# Shaping a nanobody against an anti-sigma factor antagonist

A leucine sits on a helix of the anti-sigma factor antagonist from Phytohabitans, its oily side chain flanked by a charged aspartate and arginine. A second, glycine-rich helical stretch lies nearby. This protein is our target, and the binder is a nanobody, numbered sequentially along its chain.

Target sequence: MTRLTTTVRIGQRYVRLSLAGEIDLSSVDVLLRGQGEALAGAATRRLHGVVVDLDRVTFLDSTGIGVLVGGFREASAAGLTYRLENPHGAVARVLDVSGVLPTLAPPRRAA

Starting nanobody: DVQLQASGGGSVQAGGSLRLSCVASQNRSRPYYMGWYRQVPGSQRERVALIWLSFKIYAGSVEGRFTISRDNAKNSIYLQMNNLKPEDSAVYYCRAFYSEDYWGQGTQVTVSS

Computed backbone of the complex, before any changes:
Amino acid sequence: MTRLTTTVRIGQRYVRLSLAGEIDLSSVDVLLRGQGEALAGAATRRLHGVVVDLDRVTFLDSTGIGVLVGGFREASAAGLTYRLENPHGAVARVLDVSGVLPTLAPPRRAA
Amino acid sequence: DVQLQASGGGSVQAGGSLRLSCVASQNRSRPYYMGWYRQVPGSQRERVALIWLSFKIYAGSVEGRFTISRDNAKNSIYLQMNNLKPEDSAVYYCRAFYSEDYWGQGTQVTVSS
């Protein structure tokens, strides 16, 4: 039974890691593998970084946030950008309360 | 290519301790994450402990008894297993991820009551 699936798509500037399902202790291995593949893909192709797409994520807990923060730290060490996109509902609220959005989803638009 | 060599398994009485070691043959880079998993015949392989960067997680059944540690200079991880129970008997596998997953051959742990 798969509670989380990952899809890695190579773009022109970024690798997009699309996540679908629930992110918690039971699925953290799947997230770590997908994130590692996306980071390696971006690094070997000399892209700008990784975008993690949360559009289809229905649950996120503190273990999952830890893995996402770890992905950001690993990307930074490799000179890559890393950002989250498309959180909604309870997932967006958990990310907001945890205080990670300024780091993981910084504002991108200039005035 | 990466090869993982796990060692330190064996037979022990309940309440005893063992220390597992896993050494990766990779020359230069450190793995993104490493961990210990175990499997009893007829069951799915279960995560015992996982380490990446500064984060560690443990299975609930081993928390407080087992400790994972990592030596990045040697590309090695260890699992200190204290207060062993018969339920901990299994083949223990190490896992390392560089750009893909690699698994060791396993080391048998047998805990007698």

All structures and binding changes here are computed by modelling each variant, and none is measured. Each candidate adds mutations to the best design so far and is compared with it.

## The CDR1 and CDR2 loops

The first candidate combines R30W in CDR1 with W52Y in CDR2. The starting design has no reliable placement on the target, so neither old residue has contacts to assign. The pair shifts predicted binding unfavorably and is dropped. The variant also lacks a reliable placement, leaving no contacts to explain the result.

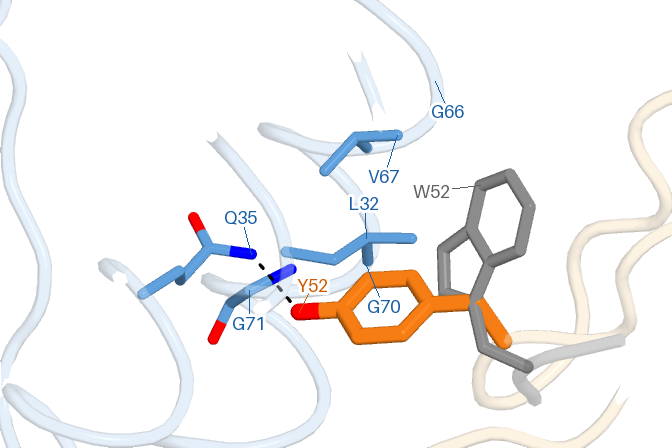
W52Y near target Leu32, Val67 and Gly70, with the old side chain gray, the new one orange and target residues blue. Dashes in these pictures mark polar contacts in a single prediction; a bond that most other predictions lack is treated as absent in the text.

F55L replaces a CDR2 phenylalanine, again with no contacts to assign. This variant is predicted to bind far better and becomes the best design so far. The nanobody now settles into a defined position, with Leu55 just grazing target Val67. So light a contact cannot explain the gain, though a smaller side chain may let the loop approach the glycine-rich helix.

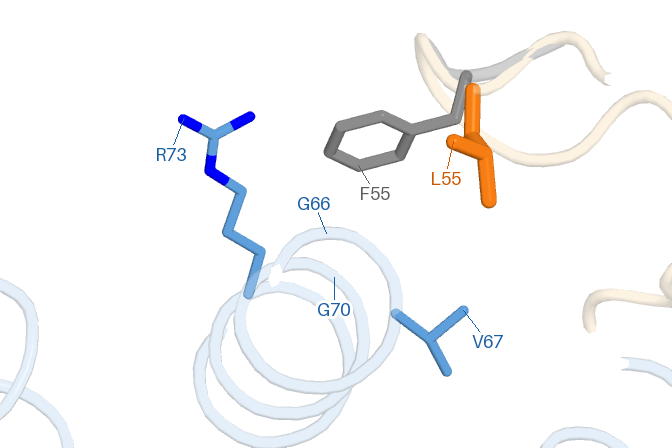
F55L beside target Gly66, Val67, Gly70 and Arg73.

## CDR3 and the target's Arg33

F97N changes a CDR3 ring that rests on target Leu32 and Arg33. The modelled complex appears less stable, so Phe97 stays. Asn97 only brushes Arg33, and despite new packing elsewhere, binder Tyr33 loses its hydrogen bonds to the target backbone. A small amide probably covers the leucine and the arginine's hydrocarbon stem poorly.

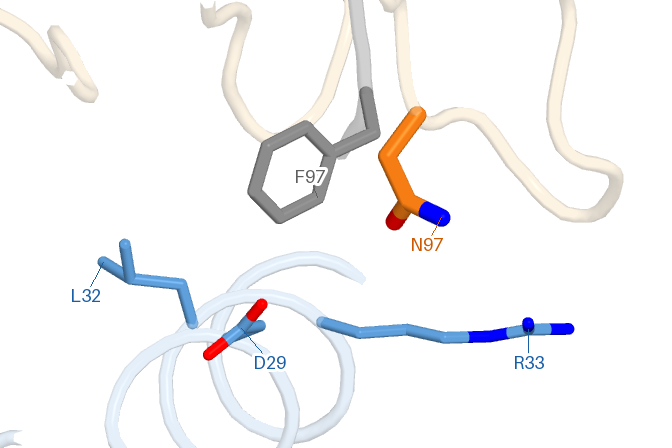
F97N near target Asp29, Leu32 and Arg33.

F97I comes with S99T, at a serine that makes a backbone hydrogen bond to target Arg33 and lies against target Glu37. The variant is expected to bind much less tightly and is set aside. Thr99 keeps the hydrogen bond but loses Glu37, while Ile97 hardly reaches Arg33. Binder Tyr33 again loses its hydrogen bonds. Either branched side chain may fit poorly.

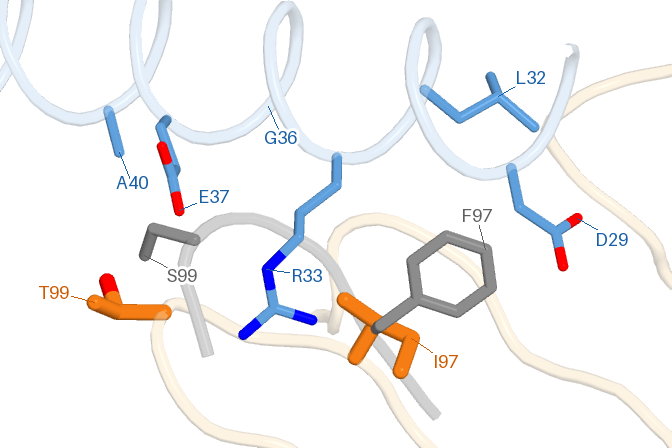
F97I and S99T near target Leu32, Arg33 and Glu37.

F97Y adds a hydroxyl to the ring on target Leu32 and Arg33, while E100D shortens a glutamate that grazes Arg33. Together they move predicted binding sharply downward, and neither is kept. Tyr97 retains only Arg33, and Asp100 has no lasting contact. The nanobody shifts, with binder Tyr32 taking over backbone hydrogen bonds from its neighbor Tyr33. Keeping a ring at 97 is apparently no guarantee of the same fit.

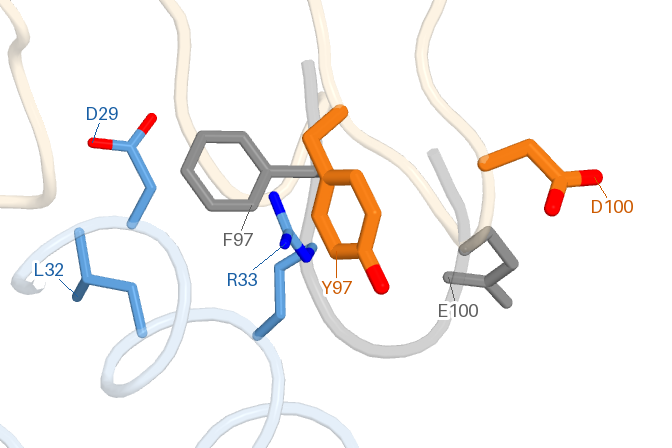
F97Y and E100D with target Asp29, Leu32 and Arg33.

## The face between Leu32 and Glu74

L50D alters a CDR2 leucine lying against target Leu32. It is paired with Y98Q, at a CDR3 tyrosine that covers target Gly36, Leu39, Ala40 and Glu74 and hydrogen-bonds to that glutamate. The variant is predicted to bind far worse and is discarded. No dependable binding position remains. Burying an aspartate against leucine could be costly, as could losing the broad ring.

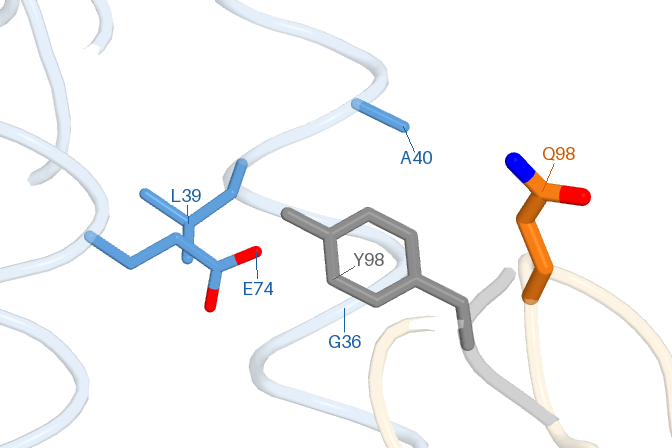
Y98Q, laid onto the earlier design's pose, near target Gly36, Leu39, Ala40 and Glu74.

The next candidate joins Y33R with I57W. Binder Tyr33 packs against target Leu32 and Gly36 and hydrogen-bonds to their backbone, while Ile57 meets target Leu25 and Val28. The modelled complex appears much less stable, and the pair is dropped. Its placement is uncertain. Arginine may suit the nonpolar contact badly, or tryptophan may crowd its neighbors.

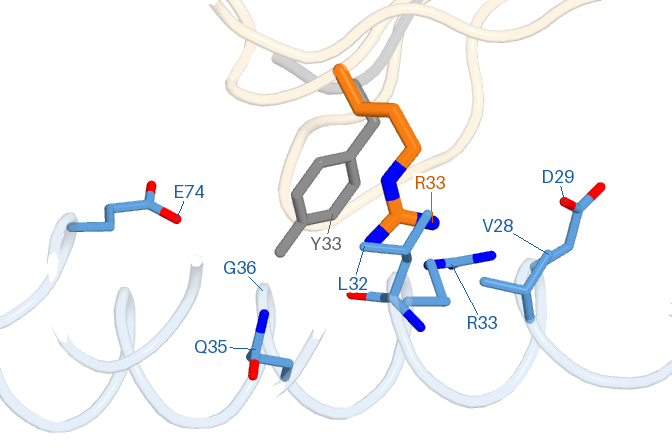
Y33R, laid onto the earlier design's pose, near target Leu32, Arg33 and Gly36.

L53D replaces a CDR2 leucine on target Gly70, and Y98K replaces the tyrosine bonded to target Glu74. Binding is expected to be far weaker, so neither advances. The model finds no settled arrangement. Lysine could in principle pair with Glu74, but both mutations trade packing surface for a charge that is costly to shield from water.

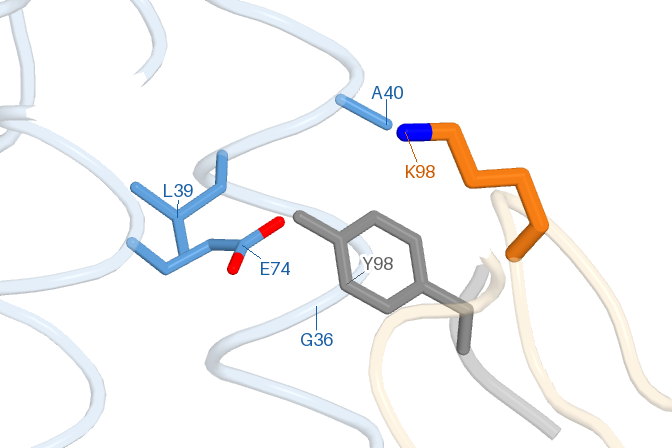
Y98K near target Gly36, Leu39, Ala40 and Glu74.

P31E and Y98N change CDR1 and CDR3 residues that each rest on target Glu74. They shift predicted binding strongly for the worse and are left behind. The placement again becomes unreliable. Glu31 might repel the target glutamate, and asparagine may be too short to replace the tyrosine.

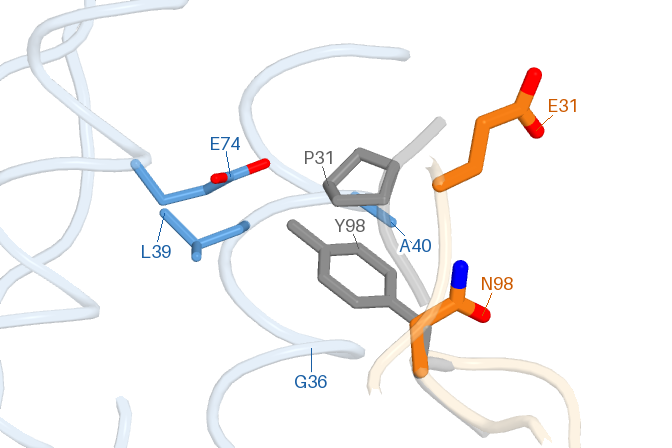
P31E and Y98N near target Leu39, Ala40 and Glu74.

Y33M alone replaces the tyrosine that packs and hydrogen-bonds at target Leu32 and Gly36. This variant is predicted to bind far worse, and Tyr33 stays. With no clear placement left, the result suggests that a flexible, nonpolar chain cannot do the tyrosine's job.

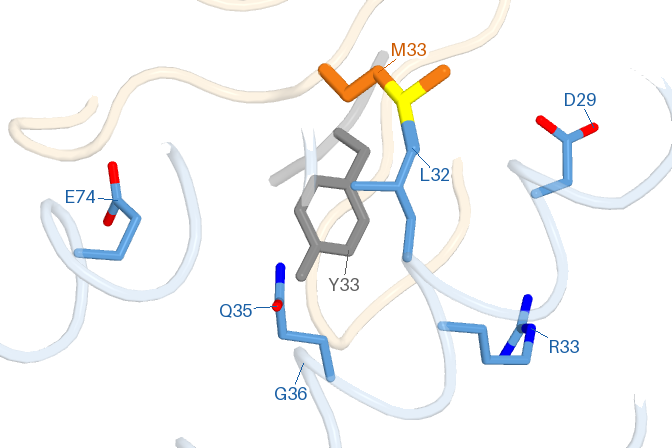
Y33M near target Leu32, Gln35 and Gly36.

## The rim around Glu37

P31N removes the proline on target Glu74, while S99M enlarges the serine beside target Arg33 and Glu37. The modelled complex appears much less stable and is not pursued. No trustworthy contacts remain. Losing proline may loosen CDR1, or methionine may be too bulky for its place.

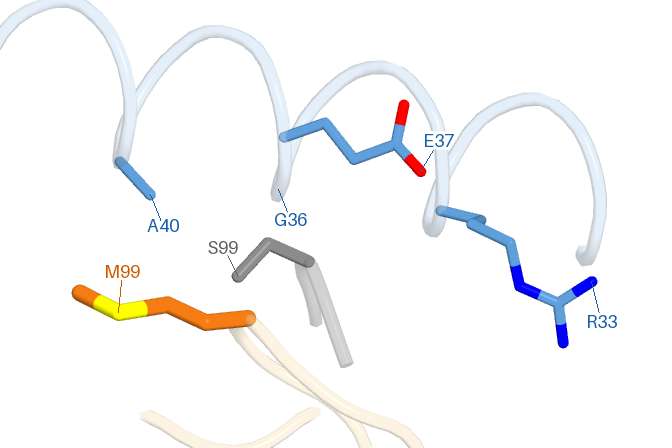
S99M near target Arg33, Glu37 and Ala40.

S99G strips the side chain from that same serine, which has the backbone hydrogen bond to target Arg33 and packs on Glu37. The variant is expected to bind far less tightly, so serine is retained. The nanobody loses its defined position. Glycine can still form backbone hydrogen bonds, so lost packing or a floppier CDR3 is the likelier cause.

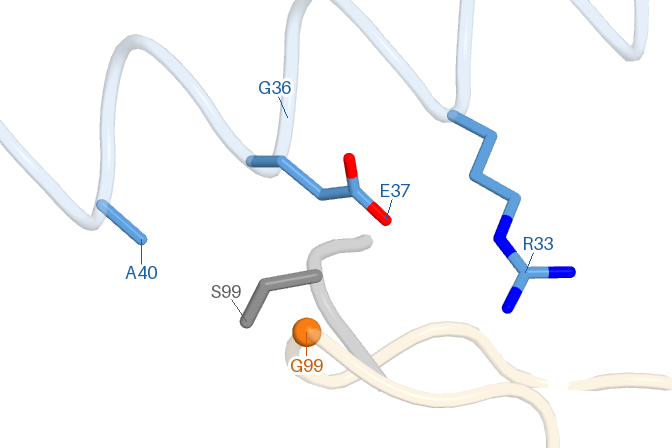
S99G near target Arg33, Gly36 and Glu37.

## The contacts around Leu32 and Val67

Y33K and Y98L replace the tyrosines that meet target Gly36, one extending to Leu32 and the other to Glu74. Predicted binding shifts steeply downward, and both are dropped. No convincing placement emerges. The flat rings may matter because they can lie close against a helix where glycine leaves room.

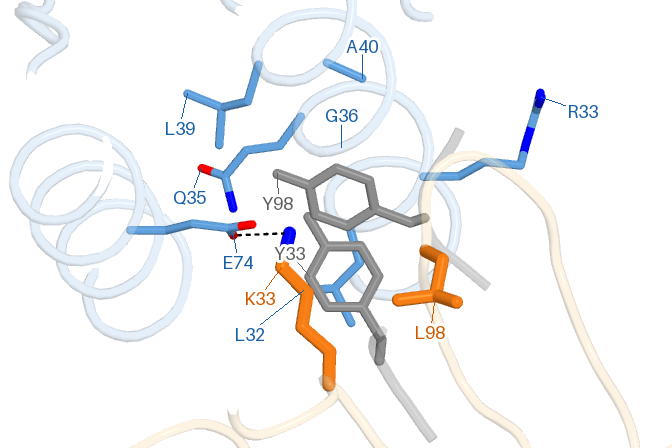
Y33K and Y98L near target Leu32, Gly36, Leu39 and Glu74.

W52L changes a tryptophan spanning target Leu32, Val67, Gly70, Gly71 and Glu74, and F97R changes the ring on target Leu32 and Arg33. The variant is predicted to bind far worse and is discarded. Its position is unresolved. Leucine may underfill the tryptophan's space, while Arg97 would bring like charges together.

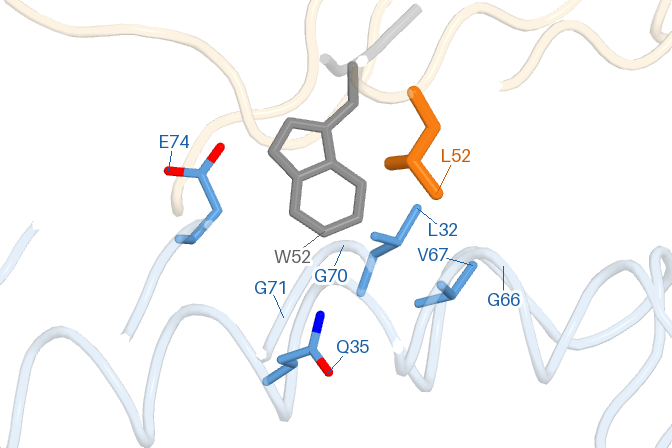
W52L near target Leu32, Val67, Gly70 and Gly71.

Y33L replaces the tyrosine on target Leu32 and Gly36, while D101W removes a CDR3 aspartate that forms a salt bridge with target Arg33. The modelled complex appears far less stable, and neither mutation is kept. There is no firm placement, and the loss of either the ring or the charge pair could be responsible.

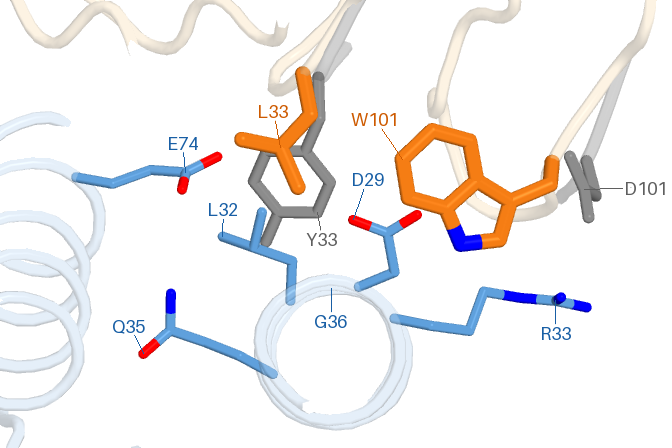
Y33L and D101W, laid onto the earlier design's pose, near target Leu32, Arg33 and Gly36.

Y33F removes the hydroxyl from the tyrosine bonded to the backbone of target Leu32 and Gly36. W52F shrinks the ring system that spans target Leu32 and the glycine-rich helix. This variant is expected to bind more tightly and becomes the best design so far.

Phe33 keeps Leu32 but loses Gly36 and the hydrogen bonds, while Phe52 keeps every contact except Gly71. Binder Tyr32 gains packing on target Gln35 and Gly36 and a hydrogen bond to Gln35, although Pro31, Phe97 and Tyr98 lose some packing. Neither mutation can be credited alone, but the result suggests that position 33 needs its ring more than its hydroxyl.

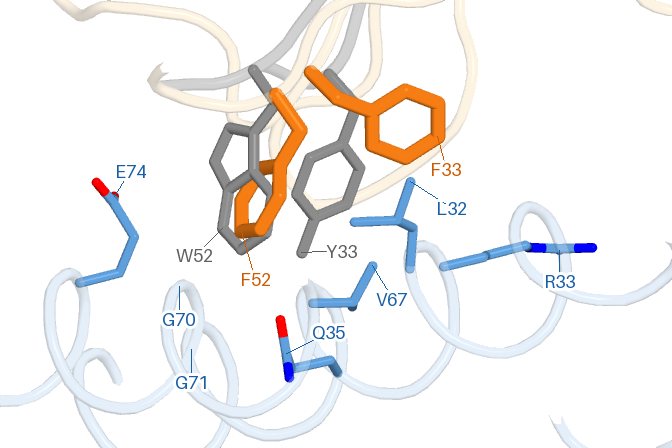
Y33F and W52F near target Leu32, Gln35, Val67 and Gly70.

## CDR2 from Leu25 to Gly70

I57Y replaces an isoleucine that now packs only on target Val28, and Y58G removes a ring that skims target Leu25. The pair shifts predicted binding favorably and is carried forward. Tyr57 reaches target Leu25, Val28 and Thr63, while Gly58 still skims Leu25. The wider coverage may help, as may the room freed next door.

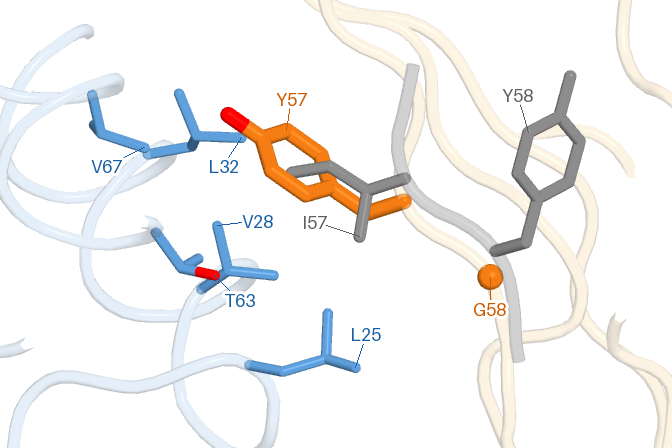
I57Y and Y58G near target Leu25, Val28 and Thr63.

F52I replaces the ring now resting on target Leu32, Val67 and Gly70. The variant is predicted to bind far worse, so Phe52 stays. The defined placement disappears, suggesting that a branched side chain cannot bridge these helices as phenylalanine does.

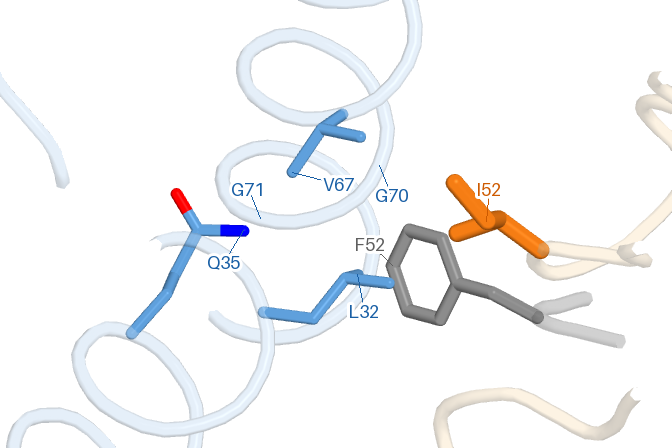
F52I near target Leu32, Val67 and Gly70.

## What this target wants

The best design overall carries Y33F, W52F, F55L, I57Y and Y58G. It is predicted to bind far better than the start, with a confidently modelled interface.

Its sequence: DVQLQASGGGSVQAGGSLRLSCVASQNRSRPYFMGWYRQVPGSQRERVALIFLSLKYGAGSVEGRFTISRDNAKNSIYLQMNNLKPEDSAVYYCRAFYSEDYWGQGTQVTVSS

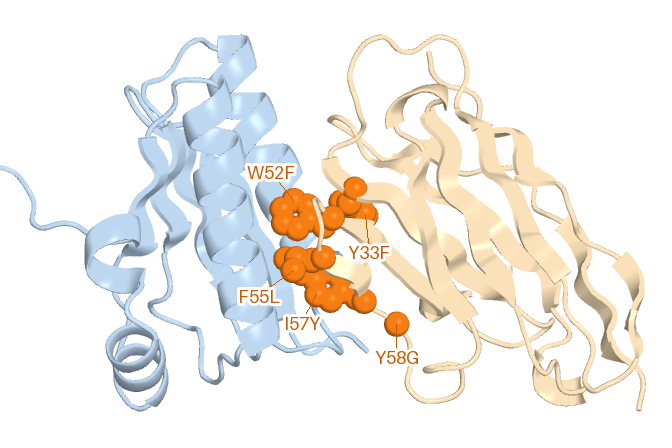
The whole final complex, with the target pale blue, the binder pale orange and the side chains that differ from the start as orange spheres.

The predictions favor a nonpolar center built around target Leu32, which binder Phe33, Leu50 and Phe52 cover. They favor phenylalanine at 33 and 52, and also at 97, where the ring lies on target Arg33, Gly36 and Glu37. Along the glycine-rich helix, binder Leu53 meets Gly70 and Glu74, and Leu55, preferred over phenylalanine, meets Gly66. Binder Tyr57, introduced with Gly58, extends the interface over target Leu25, Val28 and Thr63.

Polar partners surround this center in the model. Binder Arg30 forms a salt bridge with target Glu74, and binder Tyr32 hydrogen-bonds to target Gln35. From the framework, Tyr37 hydrogen-bonds to target Asp29, while Arg47 pairs with that aspartate and bonds to the backbone of target Leu25.

The predictions argue against nonaromatic side chains at binder positions 33, 52 and 97. They also favor keeping Ser99 and, less certainly, Tyr98, which is only ever changed alongside another residue, although neither is among the best design's main contacts. Every candidate that puts a new charge in place of a packing residue is predicted to bind far worse, so charges seem best kept at the edges, facing an opposite charge on the target.